Designing a minibinder for a Methylococcus DUF5063 protein

The target is a DUF5063 domain-containing protein from Methylococcus.

Target sequence: MKGCATSSVATSTSSPAQFAKIAEKFCRLVEGFARYEPQDWLALIARELGPLETAVRELAGRAGIGDYSMLADIEQRHRMYVELKTFLDGMDDYWTEADLEAGDGVMTGSLSDNVTEIYFALKRGLAHWNKGPAEAGAAVGEWLSGFEVNWGYHLANLRSQLKHKATLH

Starting binder sequence: MTKEEKALRKIYKLVKKRQVFQAISIAHKELGLPLEKVFKIFDDVYDAKDKNPEQEIVERLKKLKNS

Structure prediction before any mutation:
Amino acid sequence: MKGCATSSVATSTSSPAQFAKIAEKFCRLVEGFARYEPQDWLALIARELGPLETAVRELAGRAGIGDYSMLADIEQRHRMYVELKTFLDGMDDYWTEADLEAGDGVMTGSLSDNVTEIYFALKRGLAHWNKGPAEAGAAVGEWLSGFEVNWGYHLANLRSQLKHKATLH
Amino acid sequence: MTKEEKALRKIYKLVKKRQVFQAISIAHKELGLPLEKVFKIFDDVYDAKDKNPEQEIVERLKKLKNS
Repeated sequence: MKGCATSSVATSTSSPAQFAKIAEKFCRLVEGFARYEPQDWLALIARELGPLETAVRELAGRAGIGDYSMLADIEQRHRMYVELKTFLDGMDDYWTEADLEAGDGVMTGSLSDNVTEIYFALKRGLAHWNKGPAEAGAAVGEWLSGFEVNWGYHLANLRSQLKHKATLH
Repeated sequence: MTKEEKALRKIYKLVKKRQVFQAISIAHKELGLPLEKVFKIFDDVYDAKDKNPEQEIVERLKKLKNS
């Protein structure tokens, strides 16, 4: 029974509330991309990835009921992808290890794709979260289900690639 | 490989990696297909829950290109 920490509502942050704060910060950074030079923005994004991963792994709860929709809001998600790709320009595309091993000249890595997929997954859960405590379980379920099916993959790829770029400097 | 074949190969790899919106952009910009029709192909394939969405998407994009 987790009821022993009822005072946490007044003085401390629960795991879902802490995740929501980190998710909101990440989403604001993505929404505000045009305020930054691309390299500065990527450095800020990179700083948020560790805390985001730690917070999602600390969530207590079940994956959401039903399907994670891969293509919900397909036009909006594609529009953000295109905007971020344009903003990042030559910094967006990268060779994955699998691409290099295949040797077929096909580059598949994209920072904007990774960021877009994380962003919309967080926003979907925040839509539930922002409706109030009755929706908190749905928010957590959405975040955990999406992490398992999709945005966890993108987070790992993004984190690895931005760490790689940092070590080359 | 022709430009079309290279674009379709890239789309196949991207869908297999769950990089769907990059694949959509390649279909639009490199194959010259209308976004609305590309969106519908992706929606239909994922709604059908095909076990090989990458193959089905490439086949439908080829058909649209040749129509």

All structures and outcomes here come from computation, and none has been measured in an experiment.

Round 1. True or false: F21D+F39E weakens the binder's hold on the target?

Result: True, predicted binding is far weaker. In the starting binder, F21 lies against target I74, R77, H78, Y81 and E117, and F39 against target I74, E75 and H78. With acids replacing these rings, no reliable binding arrangement emerges, probably because the patch suits broad nonpolar surfaces and burying charge is costly. The starting design remains the current lead.

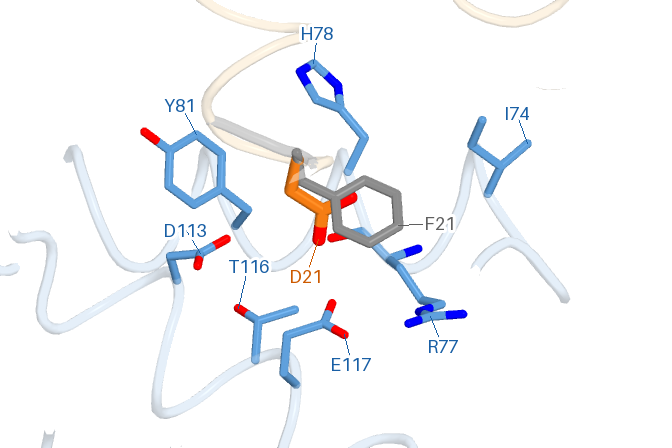
F21D overlaid on the earlier pose near target I74, H78 and Y81, with the old side chain gray, the new one orange and target residues blue. Throughout, dashed lines are the polar contacts of just the one model drawn; the discussion ignores those that don't recur across predictions.

Round 2. What happens to binding when the binder carries Q22A+D43Q?

Result: Predicted binding improves greatly, making this the current lead. Binder residue 22 stays against target Y81 but trades a hydrogen bond to the target's T108 backbone for one from its own backbone to target D113. Binder Q43 rests on target L71, which aspartate only grazed, and binder K17 and R18 gain backbone hydrogen bonds to target Y153 and H154. A smaller residue at 22 and less charge beside a leucine may both help the binder settle.

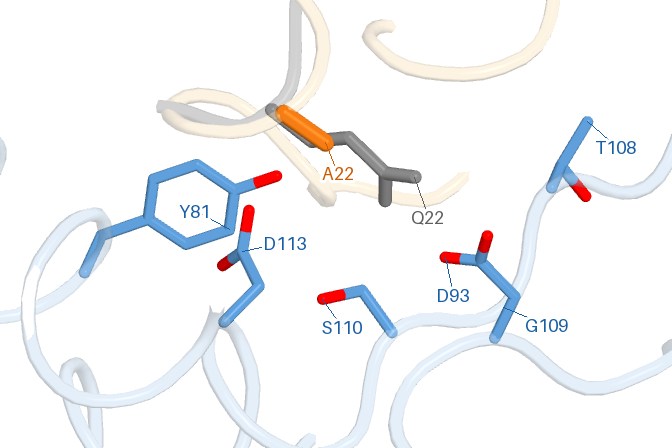
Q22A among target Y81, T108 and D113.

Round 3. Does binding survive A22R+F42W intact?

Result: No, it is predicted to weaken sharply. Binder R22 forms a salt bridge with target D93, but gives up alanine's contact with target Y81 and sits near the target's positive K85. Binder W42, like the phenylalanine before it, hardly reaches the target. Repulsion and lost packing may outweigh the new bridge.

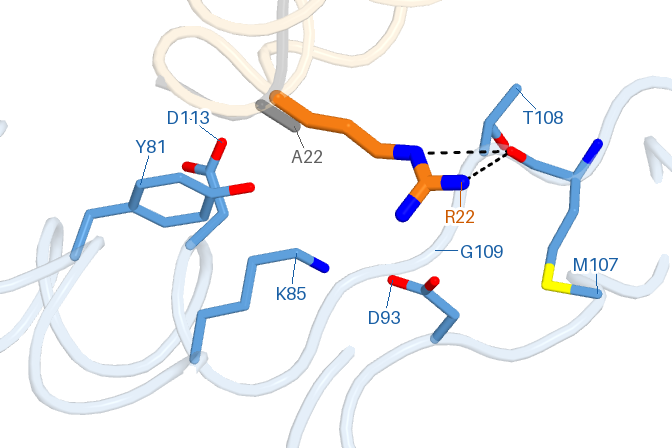
A22R near target Y81, K85 and D93.

Round 4. What is the impact of L35V+Q43E on binding strength?

Result: Computed strength drops steeply. The binder's shorter V35 largely loses leucine's contact with target H78. Binder E43 still touches target L71 and adds I74, but places a charge against these nonpolar side chains, a plausible cost. Neither mutation is kept.

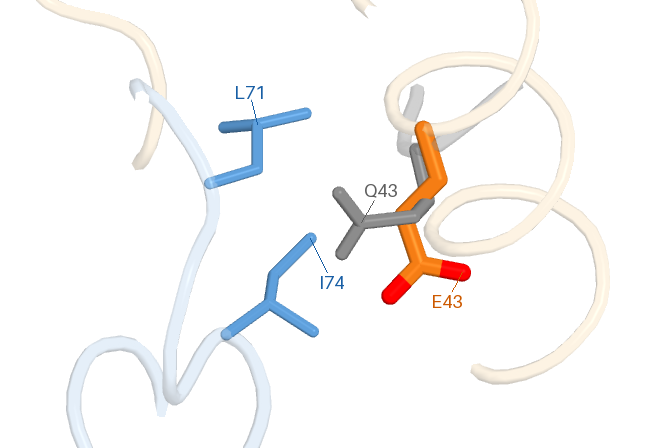
Q43E beside target L71 and I74.

Round 5. Does F21A+Y46M make this a better binder?

Result: No, it is predicted to be worse. Binder F21 spans target L71, I74, R77, H78, Y81 and E117, whereas alanine reaches only Y81. Binder M46 keeps target L71 but loses the tyrosine's contact with M70. The loss of aromatic surface is the likely cause, and the current lead stands.

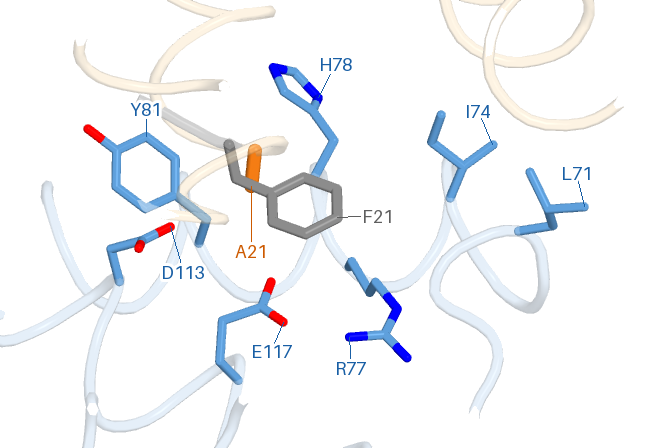
F21A surrounded by target I74, R77, H78, Y81 and E117.

Round 6. Is L35H+Y46F worth synthesizing for tighter binding?

Result: No, it is expected to bind far worse. Binder residue 35 still meets target H78, and residue 46 still meets target M70 and L71, so their contacts do not explain the drop. Elsewhere, binder A22 leaves target Y81 and binder I24 leaves target I74 and H78, suggesting a looser fit of the binder's second helix.

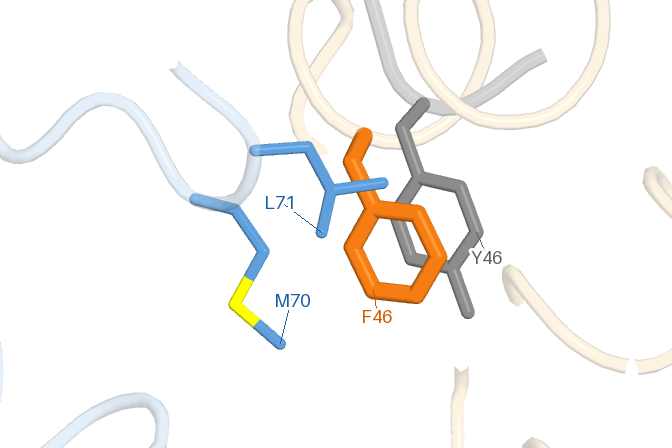
Y46F beside target M70 and L71.

Round 7. True or false: L14T+A22E makes this a weaker binder?

Result: False; predicted binding barely shifts, and the current lead stays. Binder T14 loses most of leucine's contact with target T108. Binder E22 gains a hydrogen bond to target Y81 and a salt bridge with K85, but lies near the target's acidic D92 and D93. Gains and costs may cancel.

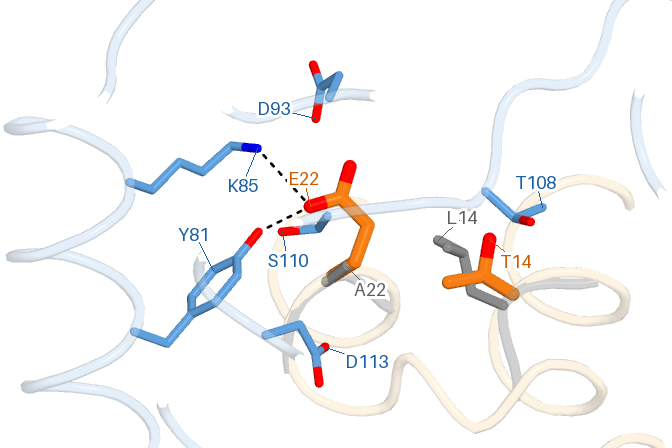
A22E and L14T with target Y81, K85, D93 and T108.

Round 8. What happens to binding with K17P+R18W?

Result: Modelled binding deteriorates badly. Binder W18 retains arginine's contacts with target Y153 and H154, but binder P17 loses lysine's contacts with target T96 and Y153. The binder shifts, and its R9 and K13 lose their salt bridges to the target's D99 and D104 patch. Proline may distort the end of the first helix, though the bulky tryptophan could contribute.

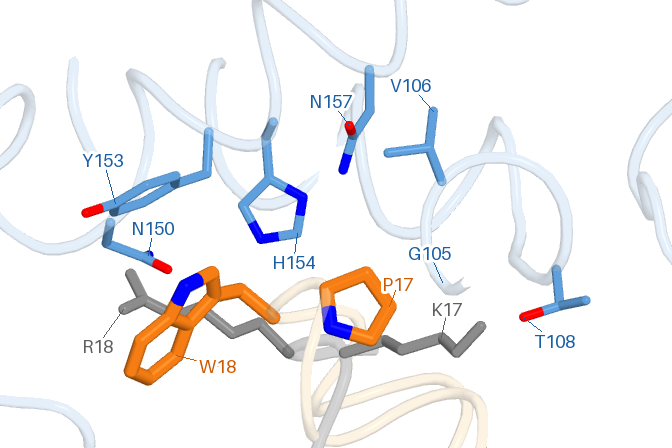
R18W and K17P with target T108, Y153 and H154.

Round 9. Does binding come through K13R+N52I intact?

Result: No, it is predicted to weaken. Binder R13 preserves lysine's salt bridges with target D99 and D104 and adds a hydrogen bond to the target's V106 backbone. Binder residue 52 has no lasting target contact in either form. Binder V20 loses its backbone hydrogen bond to target D113, but the contacts offer no clear explanation.

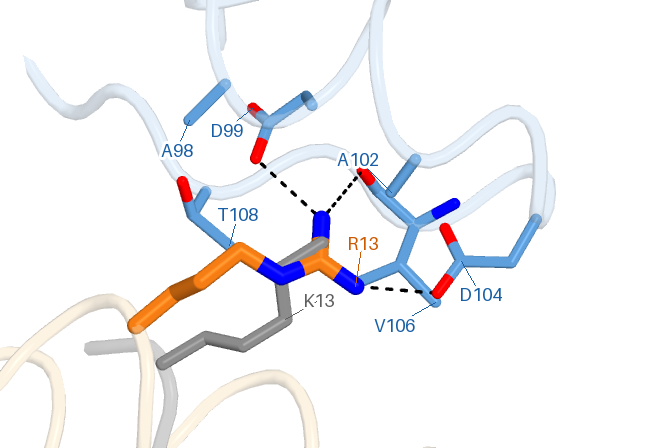
K13R near target D99, D104 and V106.

Round 10. How does L14A+Q19R affect binding strength?

Result: Predicted strength falls drastically, with no dependable model of the complex. In the current lead, binder L14 leans on target T108, while binder Q19 fits against target D113 and hydrogen bonds to N114 and the S110 backbone. Arginine may be too long for that polar niche, and alanine too short to reach target T108.

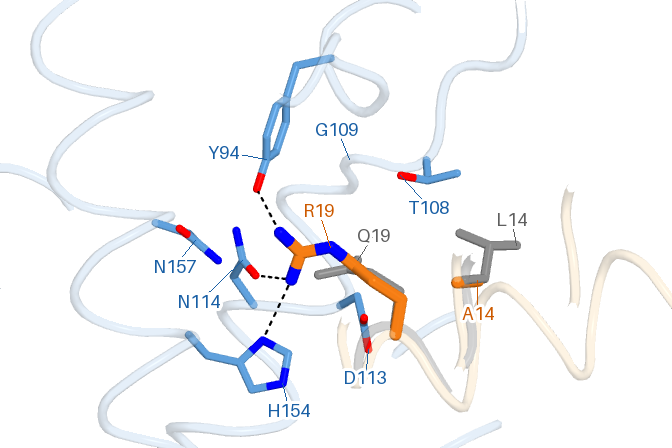
Q19R and L14A with target T108, D113 and N114.

Round 11. Does K10V+R18Q make this a better binder?

Result: Yes, it is predicted to, and the variant becomes the current lead. Binder Q18 keeps arginine's contacts with target V149, Y153 and H154 and adds a hydrogen bond to N150. Binder residue 10 goes from brushing target V106 to having no lasting contact. Glutamine's amide, able to donate and accept hydrogen bonds, may explain the gain, although it is not tested alone. The binder's R9 loses its salt bridge along the way.

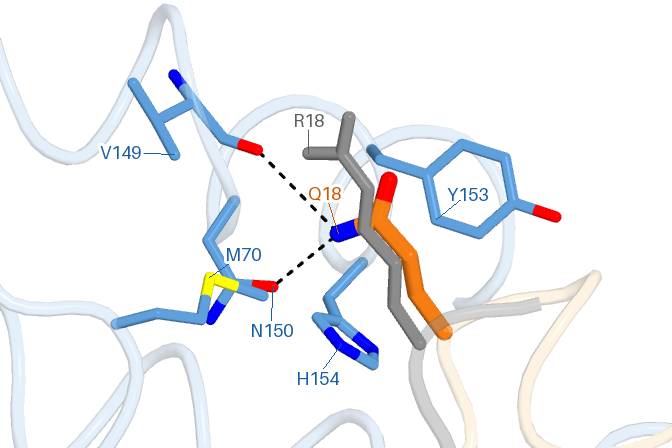
R18Q among target V149, N150, Y153 and H154.

Round 12. Is R9M+Q18L worth making if the goal is tighter binding?

Result: Probably not; predicted binding looks unchanged, and neither mutation is kept. Binder L18 gives up hydrogen bonds to target V149 and N150 but holds on to Y153 and H154. Binder M9 skims target D104 and V106, where R9 was disengaged. Nonpolar packing may offset the lost polar contacts.

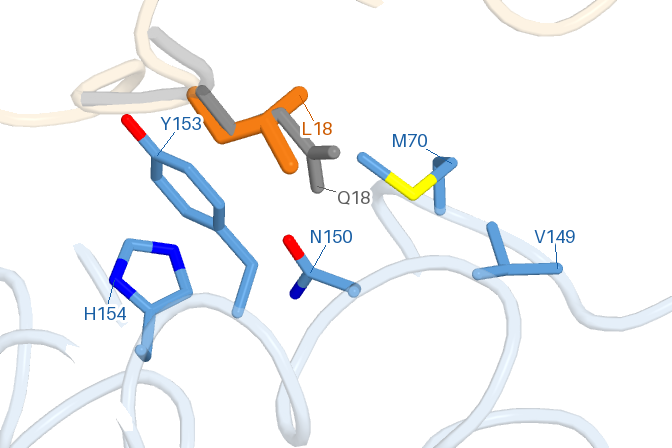
Q18L among target V149, N150, Y153 and H154.

Round 13. True or false: L14Q+F39Y weakens binding?

Result: False, predicted binding strengthens, and this becomes the current lead. Binder Y39 keeps the ring's contacts with target I74, E75 and H78 and adds a hydrogen bond to H78, presumably through its hydroxyl. Binder Q14 sits against target T108, which leucine had come to touch only lightly, and binder R9 regains its salt bridge with target D104. Either mutation could be responsible.

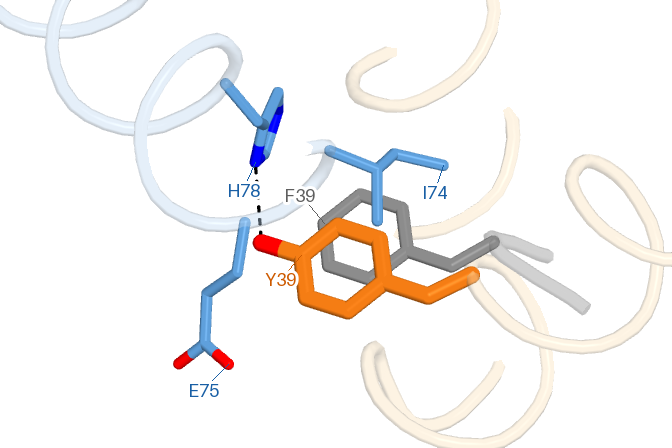
F39Y beside target I74, E75 and H78.

Round 14. What happens when the binder carries Q14N+I24L?

Result: Binding is expected to deteriorate greatly. The binder's shorter N14 scarcely reaches target T108, while its L24 contacts target I74 and H78 as isoleucine did. Binder Q19 loses its hydrogen bond to target N114, and binder F21 loses target L71. Small changes in length or branching may unsettle these neighbours.

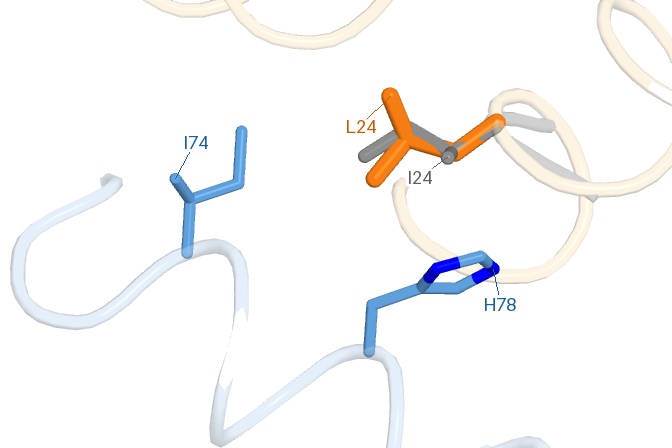
I24L beside target I74 and H78.

Round 15. Does binding survive K13R+L35R intact?

Result: Yes, predicted binding holds level, and the current lead stays. Binder R13 keeps the salt bridges with target D99 and D104 and adds contacts with A98 and A102. Binder R35 loses most of leucine's contact with target H78, so that contact seems either dispensable or compensated here.

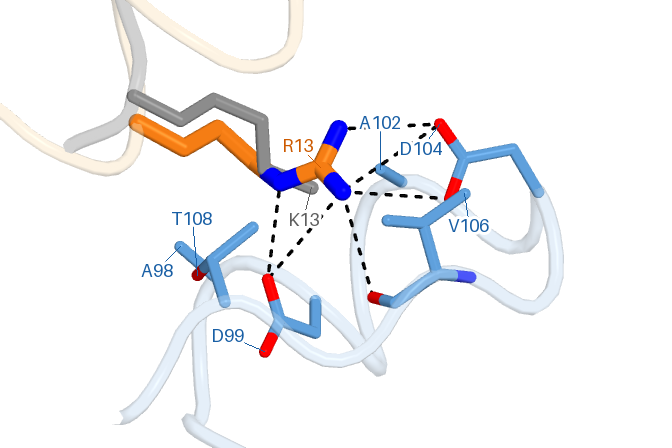
K13R with target A98, D99, A102 and D104.

Round 16. What is the impact of R9Y+I24E on binding strength?

Result: Computed strength decreases severely, and the binder cannot be placed with confidence. Tyrosine cannot reproduce binder R9's salt bridge with target D104, and glutamate brings charge to where binder I24 lay against target I74 and H78. Both are plausible penalties.

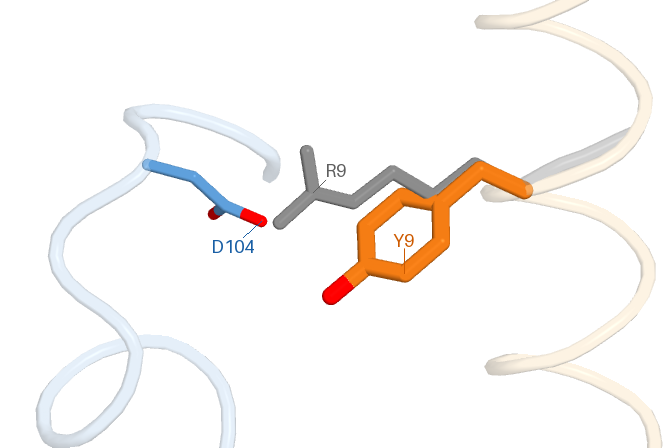
R9Y overlaid on the earlier pose near target D104.

The best design is the lead from round 13, carrying K10V+L14Q+R18Q+Q22A+F39Y+D43Q. It is predicted to bind far better than the start, with a confidently modelled interface.

Final binder sequence: MTKEEKALRVIYKQVKKQQVFAAISIAHKELGLPLEKVYKIFQDVYDAKDKNPEQEIVERLKKLKNS

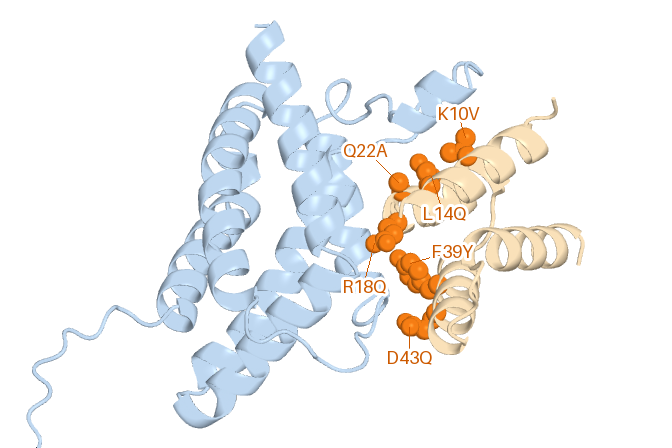
The final complex, with the target pale blue, the binder pale orange and side chains that differ from the start as orange spheres.

The predictions favor aromatic and nonpolar cover over the target's stretch from M70 to Y81. On the binder, that means a ring at 21, isoleucine at 24, tyrosines at 39 and 46, and neutral glutamine at 43. Binder A22 is favored beside target Y81, with the backbone of binder residues 20 to 22 hydrogen bonding to target D113, though glutamate at 22 is tolerated in one pairing.

Around this core, they favor binder glutamines at 14, 18 and 19, facing target T108, N150 and N114 respectively, and a positive residue at binder position 13 for target D99 and D104. Binder positions 9, 18 and 35 allow some variation.

Because mutations come in pairs, individual blame is uncertain. Still, the predictions argue against acids at binder positions 21, 24, 39 and 43, arginine at 19 or 22, proline at 17, and trimming the ring from 21.